# Mutating a minibinder against a bacterial VOC family protein

The starting design was a 74-residue helical minibinder, modelled against the strands and loops of a bacterial VOC family protein.

Target sequence (possibly one domain of the protein): MNAVKQILVPVSDMDAAVDFYTTRFGFPLKFRDGDRYAALDGGSVTIALTSGEESLAGASVTFSVVTADVGSLVAAARGAGVTVASDIAQGPHETRAVLRDRDGNPVVVYSKTT

Starting binder sequence: GNYYNLSSMELHNLYPLDYPKSKDPVMQQAVEVEKDPKKSKELSDFMREVLSENPNASKEEMREAVKEKVKELQ

Binder helix 1 supplied much of the interface: its Leu11 and His12 lay against target Phe31, its Glu10 reached the target loop around His93, and its Asn13 hydrogen-bonded to target Gln6, Glu94 and Tyr110. The following binder loop passed target Lys30 and Asp41, while helices 2 and 3 met the target strand carrying Arg32 and Asp33.

All structures and outcomes here were computed, and none was tested experimentally. Each mutant was built on and compared with the incumbent, the best design up to that point.

## R48H

Binder Arg48, in helix 3, formed a salt bridge with target Asp33, close to the like charge of target Arg36. Histidine here came out far behind in the prediction, and the binder could not be placed reliably. Being shorter and mostly neutral, histidine probably gave up an attraction that outweighed the neighbouring repulsion.

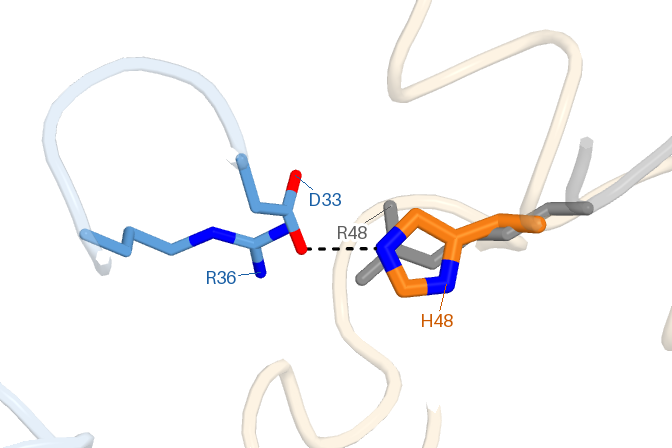
Binder R48H, with the old side chain in gray, the new one in orange, and target Asp33 and Arg36 in blue. Each close-up shows one of several predicted models, with close polar atoms joined by dashes; only those that persist from model to model count as bonds in the text.

## P20H

Pro20, in the binder loop after helix 1, rested against target Pro28 and Lys30. The calculation favored histidine, and this mutant became the incumbent.

His20 kept both neighbours and added a hydrogen bond to target Asp41, which proline could not donate. Nearby, binder Asp18 gained a salt bridge with target Lys30, while binder Tyr19 and His12 lost their packing with target Lys30 and Tyr37, respectively. The new polar contacts likely more than repaid those losses.

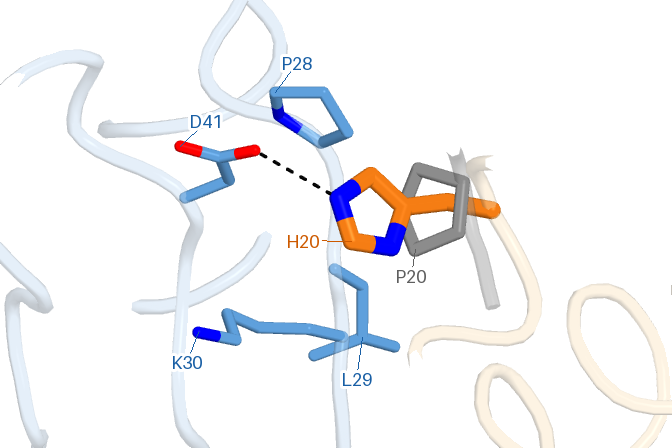
Binder P20H beside target Pro28, Leu29, Lys30 and Asp41.

## L6V+S7V+E34Q

In the binder's N-terminal loop, Leu6 lay against target Pro92 and His93, and Ser7 grazed target Glu54. Binder Glu34, in helix 2, contacted target Leu29, Phe31 and Arg32, hydrogen-bonding to the last one's backbone. The mutant scored far below the incumbent.

Val6 now sat by target Tyr37, Thr50 and Glu54, and Val7 and Gln34 made only glancing contacts. Either the displaced loop or the lost bond to Arg32 could have been responsible.

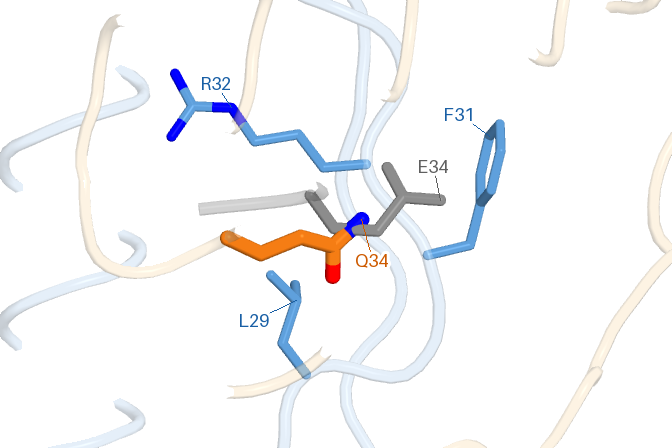
Binder E34Q with target Leu29, Phe31 and Arg32.

## M9A

Binder Met9, in helix 1, touched target Tyr37 and Tyr110, and its backbone hydrogen-bonded to target Glu54. With alanine, predicted binding was essentially unchanged, so methionine stayed.

Ala9 lost Tyr110 but kept the other contacts, and binder His12 regained target Tyr37. The long side chain appeared dispensable in this setting.

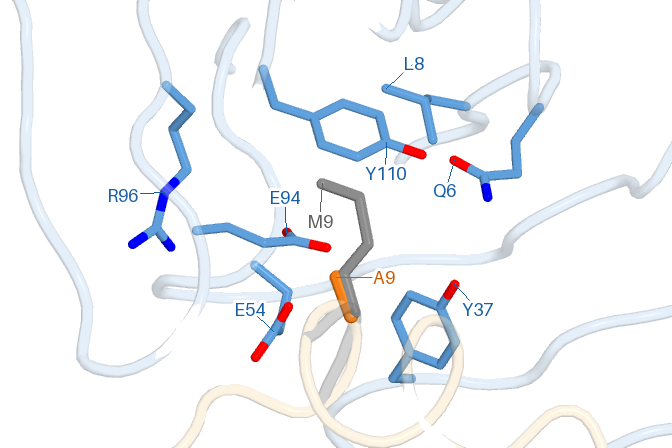
Binder M9A among target residues including Tyr37, Glu54 and Tyr110.

## L11E

Leu11, in binder helix 1, leaned on the ring of target Phe31. Glutamate was heavily disfavored by the calculation, which found no dependable binding arrangement. A carboxylate beside that nonpolar ring would probably have shed water without gaining a partner for its charge.

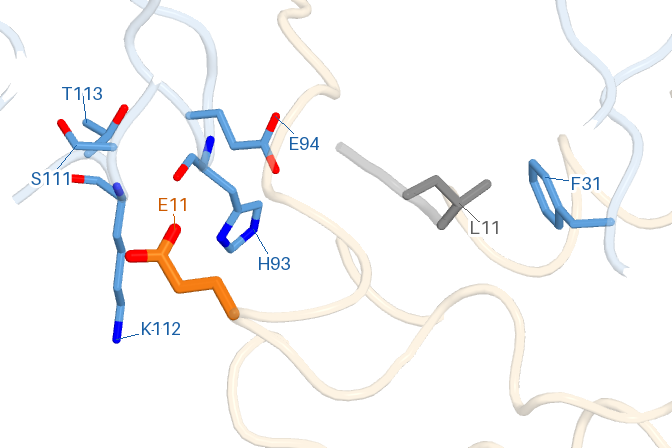
Binder L11E overlaid on the earlier design's pose, with target residues including Phe31, His93 and Glu94.

## M9A+E34F+S40G

The Met9 truncation returned with mutations at binder Glu34 and at Ser40 in helix 3. These two both touched target Arg32 and bonded to the target backbone, at Arg32 and Gly34 respectively. Predicted binding was weaker.

Ala9 behaved as before. Phe34 lay against target Phe31 and Arg32, but neither it nor Gly40 retained the hydrogen bonds. Since M9A alone had been neutral, those losses were the likelier cause.

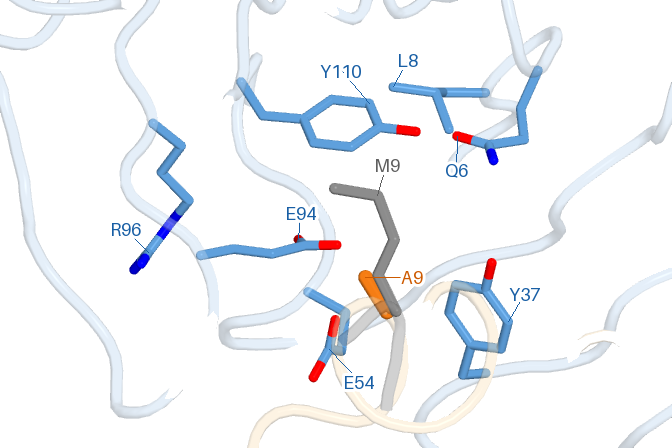
Binder M9A from the triple mutant, near target Tyr37, Glu54 and Tyr110.

## L6S+Y19E+H20M

These mutations all fell in binder loops, where Leu6 met target Pro92 and His93, Tyr19 brushed target Lys30, and His20 bonded to target Asp41. The combination scored far below the incumbent and gave no trustworthy complex. Methionine could not donate histidine's hydrogen bond, a plausible contributor that could not be separated from the other mutations.

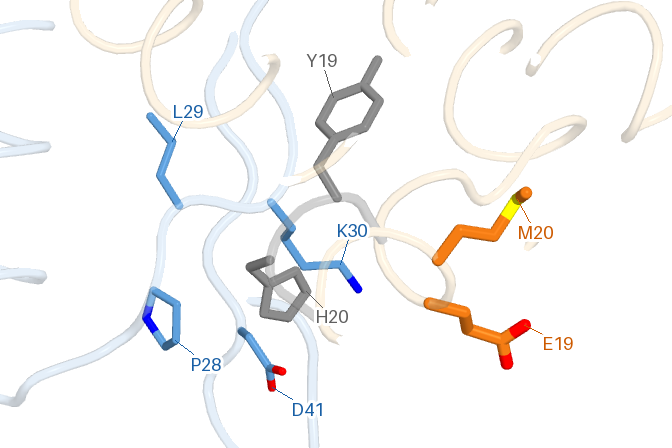
Binder H20M and Y19E superimposed on the earlier design's pose, with target Pro28, Leu29, Lys30 and Asp41.

## S8G+H20E+K21D

Binder Ser8, in helix 1, hydrogen-bonded to target Asp33 and Glu54. Binder His20 and Lys21 both engaged target Asp41, the lysine through a salt bridge. The calculation strongly disfavored this mutant and left its placement uncertain. Replacing Asp41's partners with carboxylates probably turned attraction into repulsion, though no mutation was tested alone.

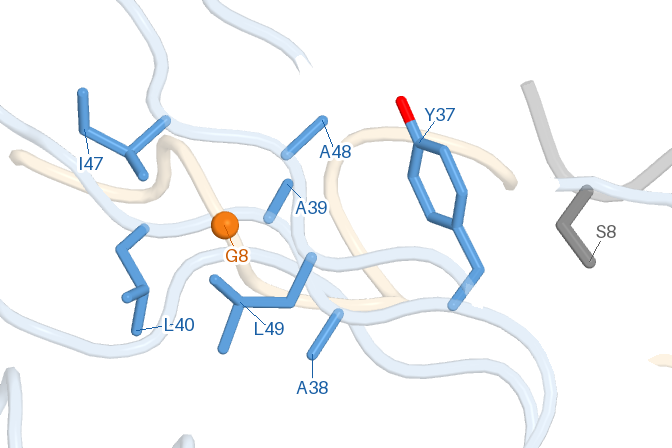
Binder S8G overlaid on the earlier design's pose, with target residues including Tyr37, Ala38 and Ala39.

## H12L

In the incumbent, His12 of binder helix 1 rested against target Phe31. Leucine scored about level and was not kept. It reached target Tyr37 as well as Phe31, suggesting that this aromatic patch accepted a nonpolar side chain without rewarding it.

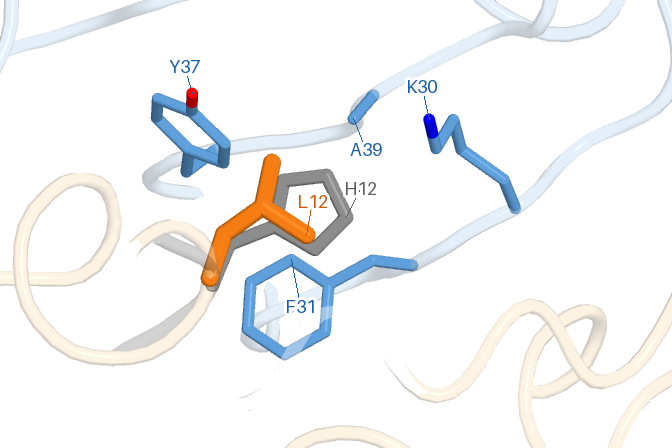
Binder H12L beside target Lys30, Phe31, Tyr37 and Ala39.

## S7A+S40G+K41A

Binder Ser7 only skimmed target Glu54, as Lys41 in binder helix 3 did target Asp33 and Gly34. Binder Ser40 was more engaged, bonding to the Gly34 backbone. This mutant fell far behind in the prediction, with no reliable docking. Removal of the Ser40 hydroxyl was a reasonable suspect, but the other mutations may have added to the damage.

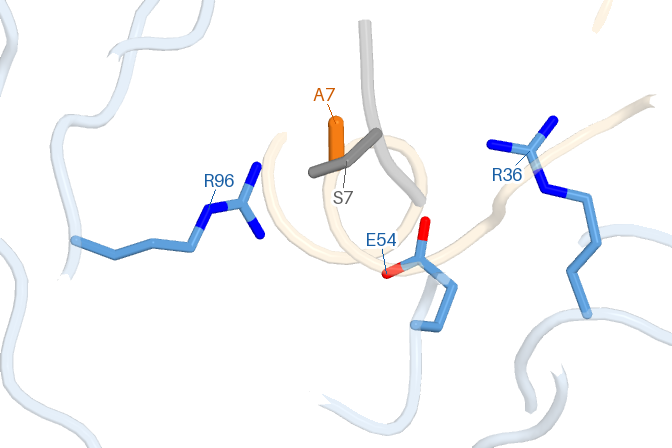
Binder S7A placed on the earlier design's pose, with target Arg36, Glu54 and Arg96.

## D18E

Binder Asp18 made a salt bridge from its loop to target Lys30. Lengthening it to glutamate left predicted binding about the same, and aspartate stayed. Glu18 preserved the bridge, presumably because a flexible lysine could accommodate either length.

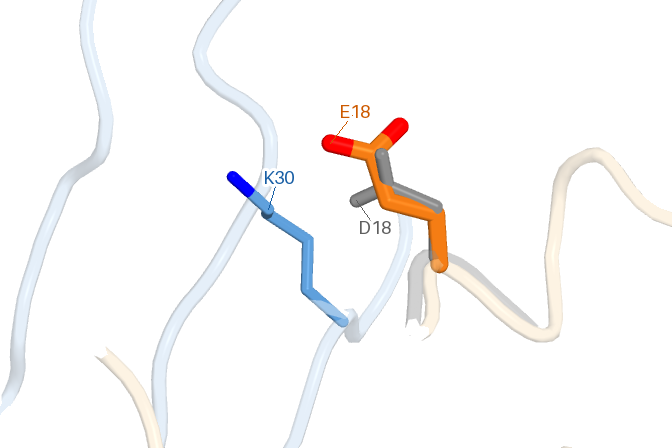
Binder D18E with target Lys30.

## N2R+L11I+K41G

Asn2, near the binder's N terminus, lightly touched target Pro92. Binder Leu11 lay on target Phe31, and binder Lys41 grazed target Asp33 and Gly34. The mutant scored below the incumbent.

Arg2 found no lasting partner, Ile11 still met Phe31, and Gly41 remained marginal. Binder His12 and Ser44 even gained packing, so the contacts did not explain the decline.

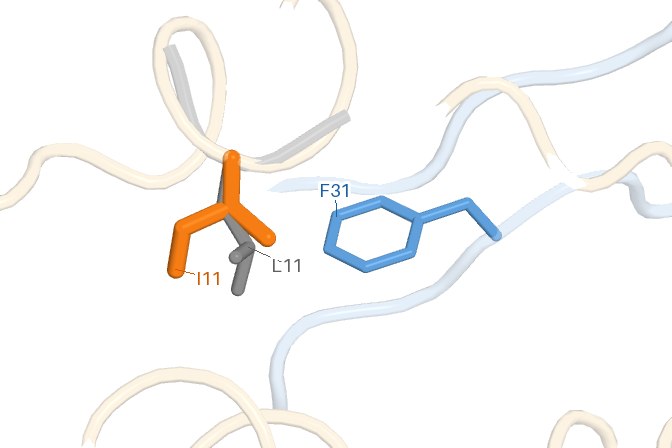
Binder L11I against target Phe31.

## E10D

Glu10, in binder helix 1, touched target Gly91 and Glu94 and hydrogen-bonded to the backbone of target His93 and Glu94. Aspartate came out roughly even in the prediction and was not adopted.

Asp10 lost those bonds and sat near the like charge of Glu94, which binder Asn13 also released. New packing of binder Met9 with target Gln6, and of binder Pro37 with target Arg32, may have compensated.

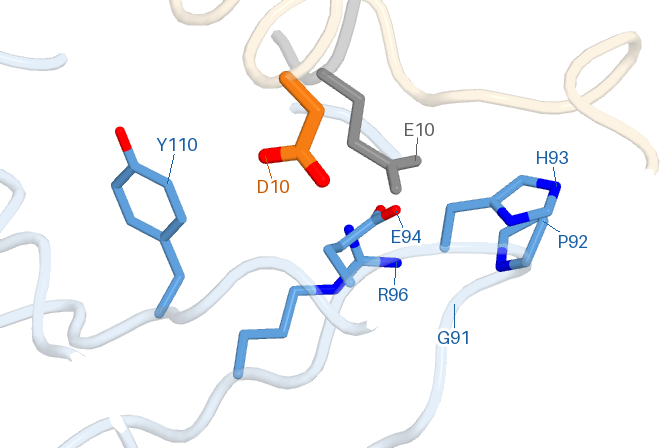
Binder E10D near target Gly91, Pro92, His93 and Glu94.

## H12Y

Binder His12, the neighbour of target Phe31, was next exchanged for a larger aromatic residue. The calculation showed no real preference, and histidine remained. Tyr12 hydrogen-bonded to target Lys30 and spread over target Phe31, Tyr37 and Ala39, so broader contact did not by itself mean stronger predicted binding.

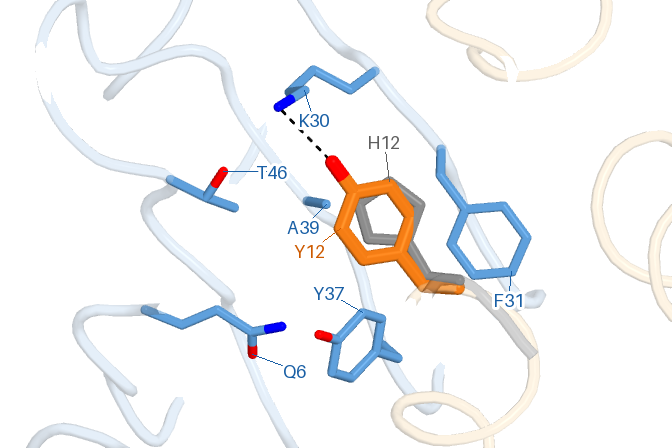
Binder H12Y among target residues including Lys30, Phe31, Tyr37 and Ala39.

## L6G+S8G+E34D

Binder Leu6 contacted target Pro92 and His93, binder Ser8 bonded to target Asp33 and Glu54, and binder Glu34 held the backbone of target Arg32. Shortening all three came out ahead in the prediction, giving a new incumbent that also carried P20H.

Gly6 made little contact, Gly8 kept only its backbone bond to Glu54, and Asp34 preserved the bond to Arg32. Meanwhile binder Asn2 and Tyr3 settled against target Ala89 and Gln90, with Asn2 pairing backbone to backbone with Gln90. The glycines may have freed the N terminus to lie there, although no single mutation could be credited.

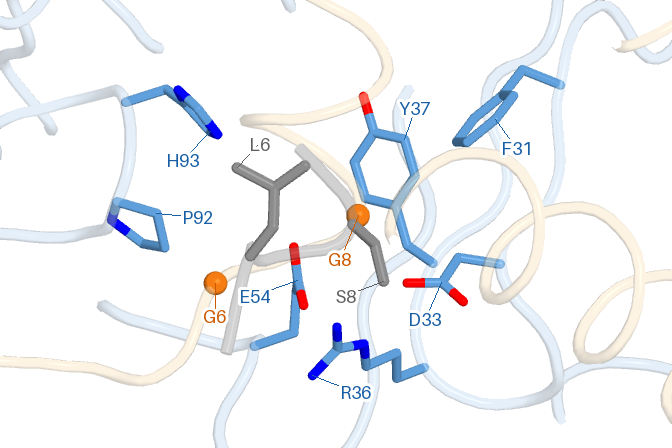
Binder S8G and L6G with target residues including Asp33, Glu54, Pro92 and His93.

## E10R

Binder Glu10 now lay along target Pro92, His93 and Glu94, still bonded to the backbone of the latter two. Predicted binding was far weaker with arginine, and no credible placement emerged. Because aspartate had earlier been tolerated without those bonds, arginine's bulk or positive charge seemed a likelier cause than bond loss alone.

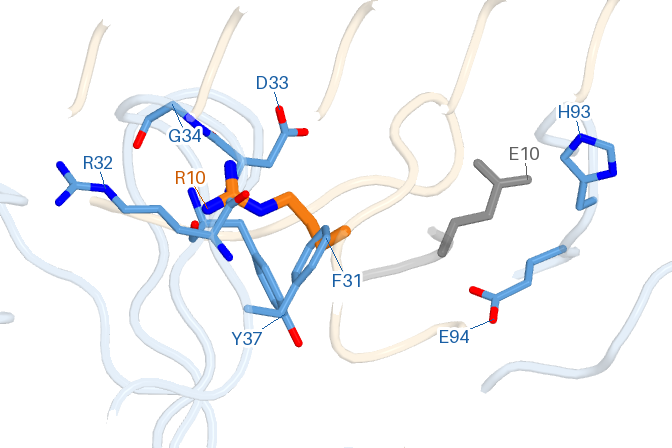
Binder E10R overlaid on the earlier design's pose, with target residues including Phe31, His93 and Glu94.

## S40Q

In this incumbent, binder Ser40 hydrogen-bonded to the backbone of both target Arg32 and Gly34. Glutamine scored far below it.

Gln40 kept the Gly34 bond but lost the one to Arg32. Binder Met9, His12 and Pro37 also parted from target Tyr110, Lys30 and Asp15, respectively. The longer side chain probably nudged the binder out of its close fit.

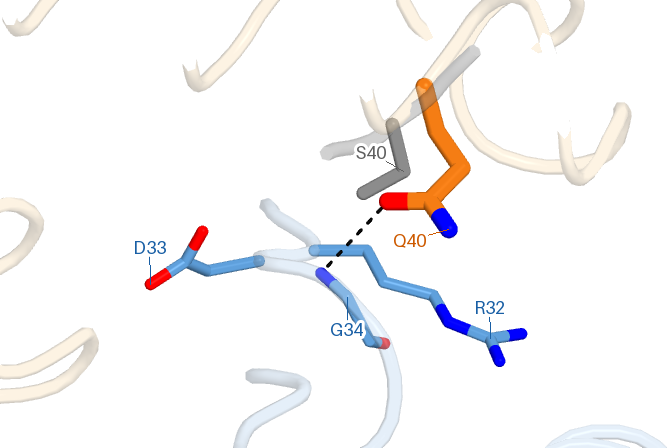
Binder S40Q beside target Arg32, Asp33 and Gly34.

## Y4T+M9L+L14Y

Tyr4, in the binder's N-terminal loop, covered target Ala89 through Gly91 and Arg96, and bonded to the target backbone at Gln90 and Glu94. In binder helix 1, Met9 touched target Gln6, Tyr37 and Tyr110, and Leu14 touched target His93. The calculation disfavored the mutant by a wide margin.

Thr4 merely brushed target Pro92, Leu9 lost Gln6 and Tyr110, and Tyr14 switched to target Lys112. Binder Gly1 and Tyr3 took over the pairing with Gln90, suggesting that the terminus had slipped, perhaps for lack of the Tyr4 ring.

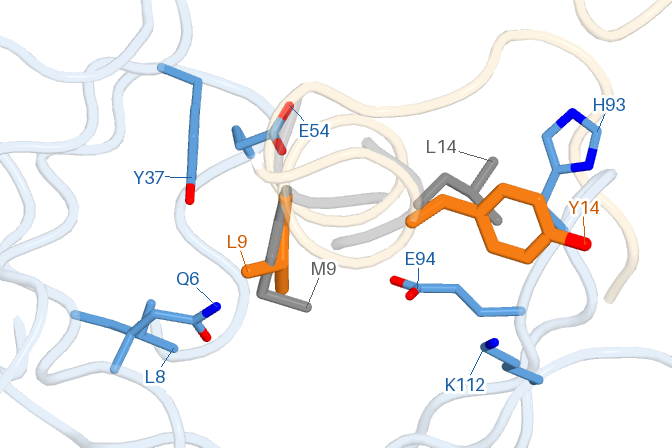
Binder M9L and L14Y with target residues including Tyr37, His93, Tyr110 and Lys112.

## N2S+M9A+S40G

Binder Asn2 bonded to the backbone of target Ile88 and Gln90, binder Met9 lay against target Gln6, Tyr37 and Tyr110, and binder Ser40 bridged target Arg32 and Gly34. The mutant finished far behind in the prediction, without a well-defined binding mode. Trimming separate anchors together may have been too costly, even though M9A had been neutral in the earlier incumbent.

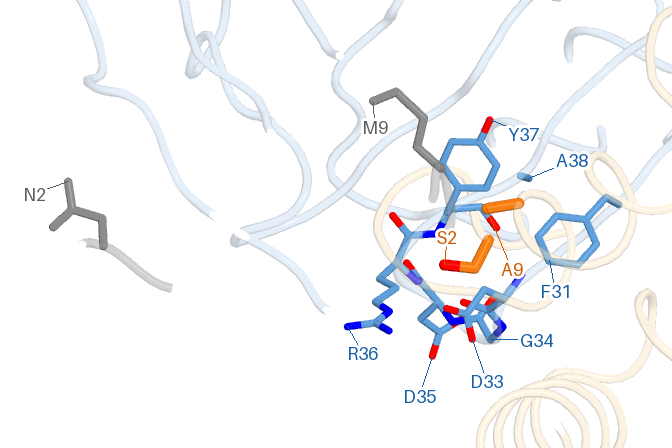
Binder M9A and N2S superimposed on the earlier design's pose, with target residues including Phe31, Asp33 and Tyr37.

## L6G+S8G+P20H+E34D

The best design carried these four mutations. It scored far above the starting design, and its interface was predicted with confidence.

Final binder sequence: GNYYNGSGMELHNLYPLDYHKSKDPVMQQAVEVDKDPKKSKELSDFMREVLSENPNASKEEMREAVKEKVKELQ

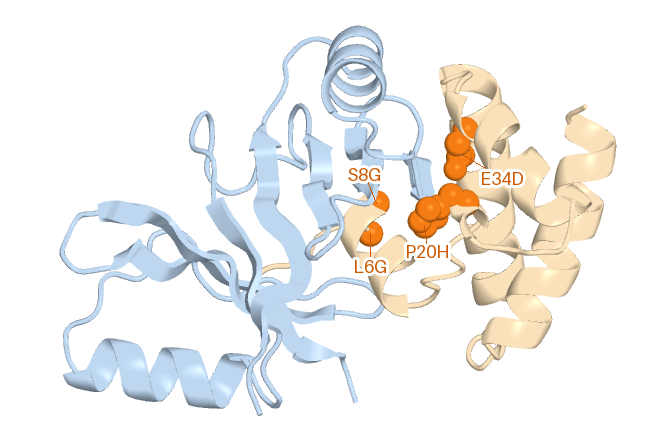
The final complex, with the target in pale blue, the binder in pale orange and side chains that differ from the start as orange spheres.

## What this target wanted from a binder

The predictions favored a nonpolar contact surrounded by well-fitted polar ones. On binder helix 1, that meant leucine at position 11 against target Phe31 and an acidic residue at 10 near target Glu94. Binder Asn13 supplied hydrogen bonds but was never varied. In the following loop, the preferred design had His20 and Lys21 facing target Asp41, and either acid served at 18 opposite target Lys30.

Along target Arg32 to Gly34, the calculation favored a small hydroxyl at binder position 40 and arginine at 48. Combined mutations also pointed, less firmly, to a carboxylate at binder position 34, glycines at 6 and 8, and Asn2 and Tyr4 beside target Gln90. Binder position 12 accepted leucine or tyrosine, and position 9 accepted alanine when changed alone.

The single mutations to avoid, by these predictions, were glutamate at binder position 11, arginine at 10, glutamine at 40 and histidine at 48. Combinations that put acids opposite target Asp41 or removed the binder's Ser40 hydroxyl were also disfavored.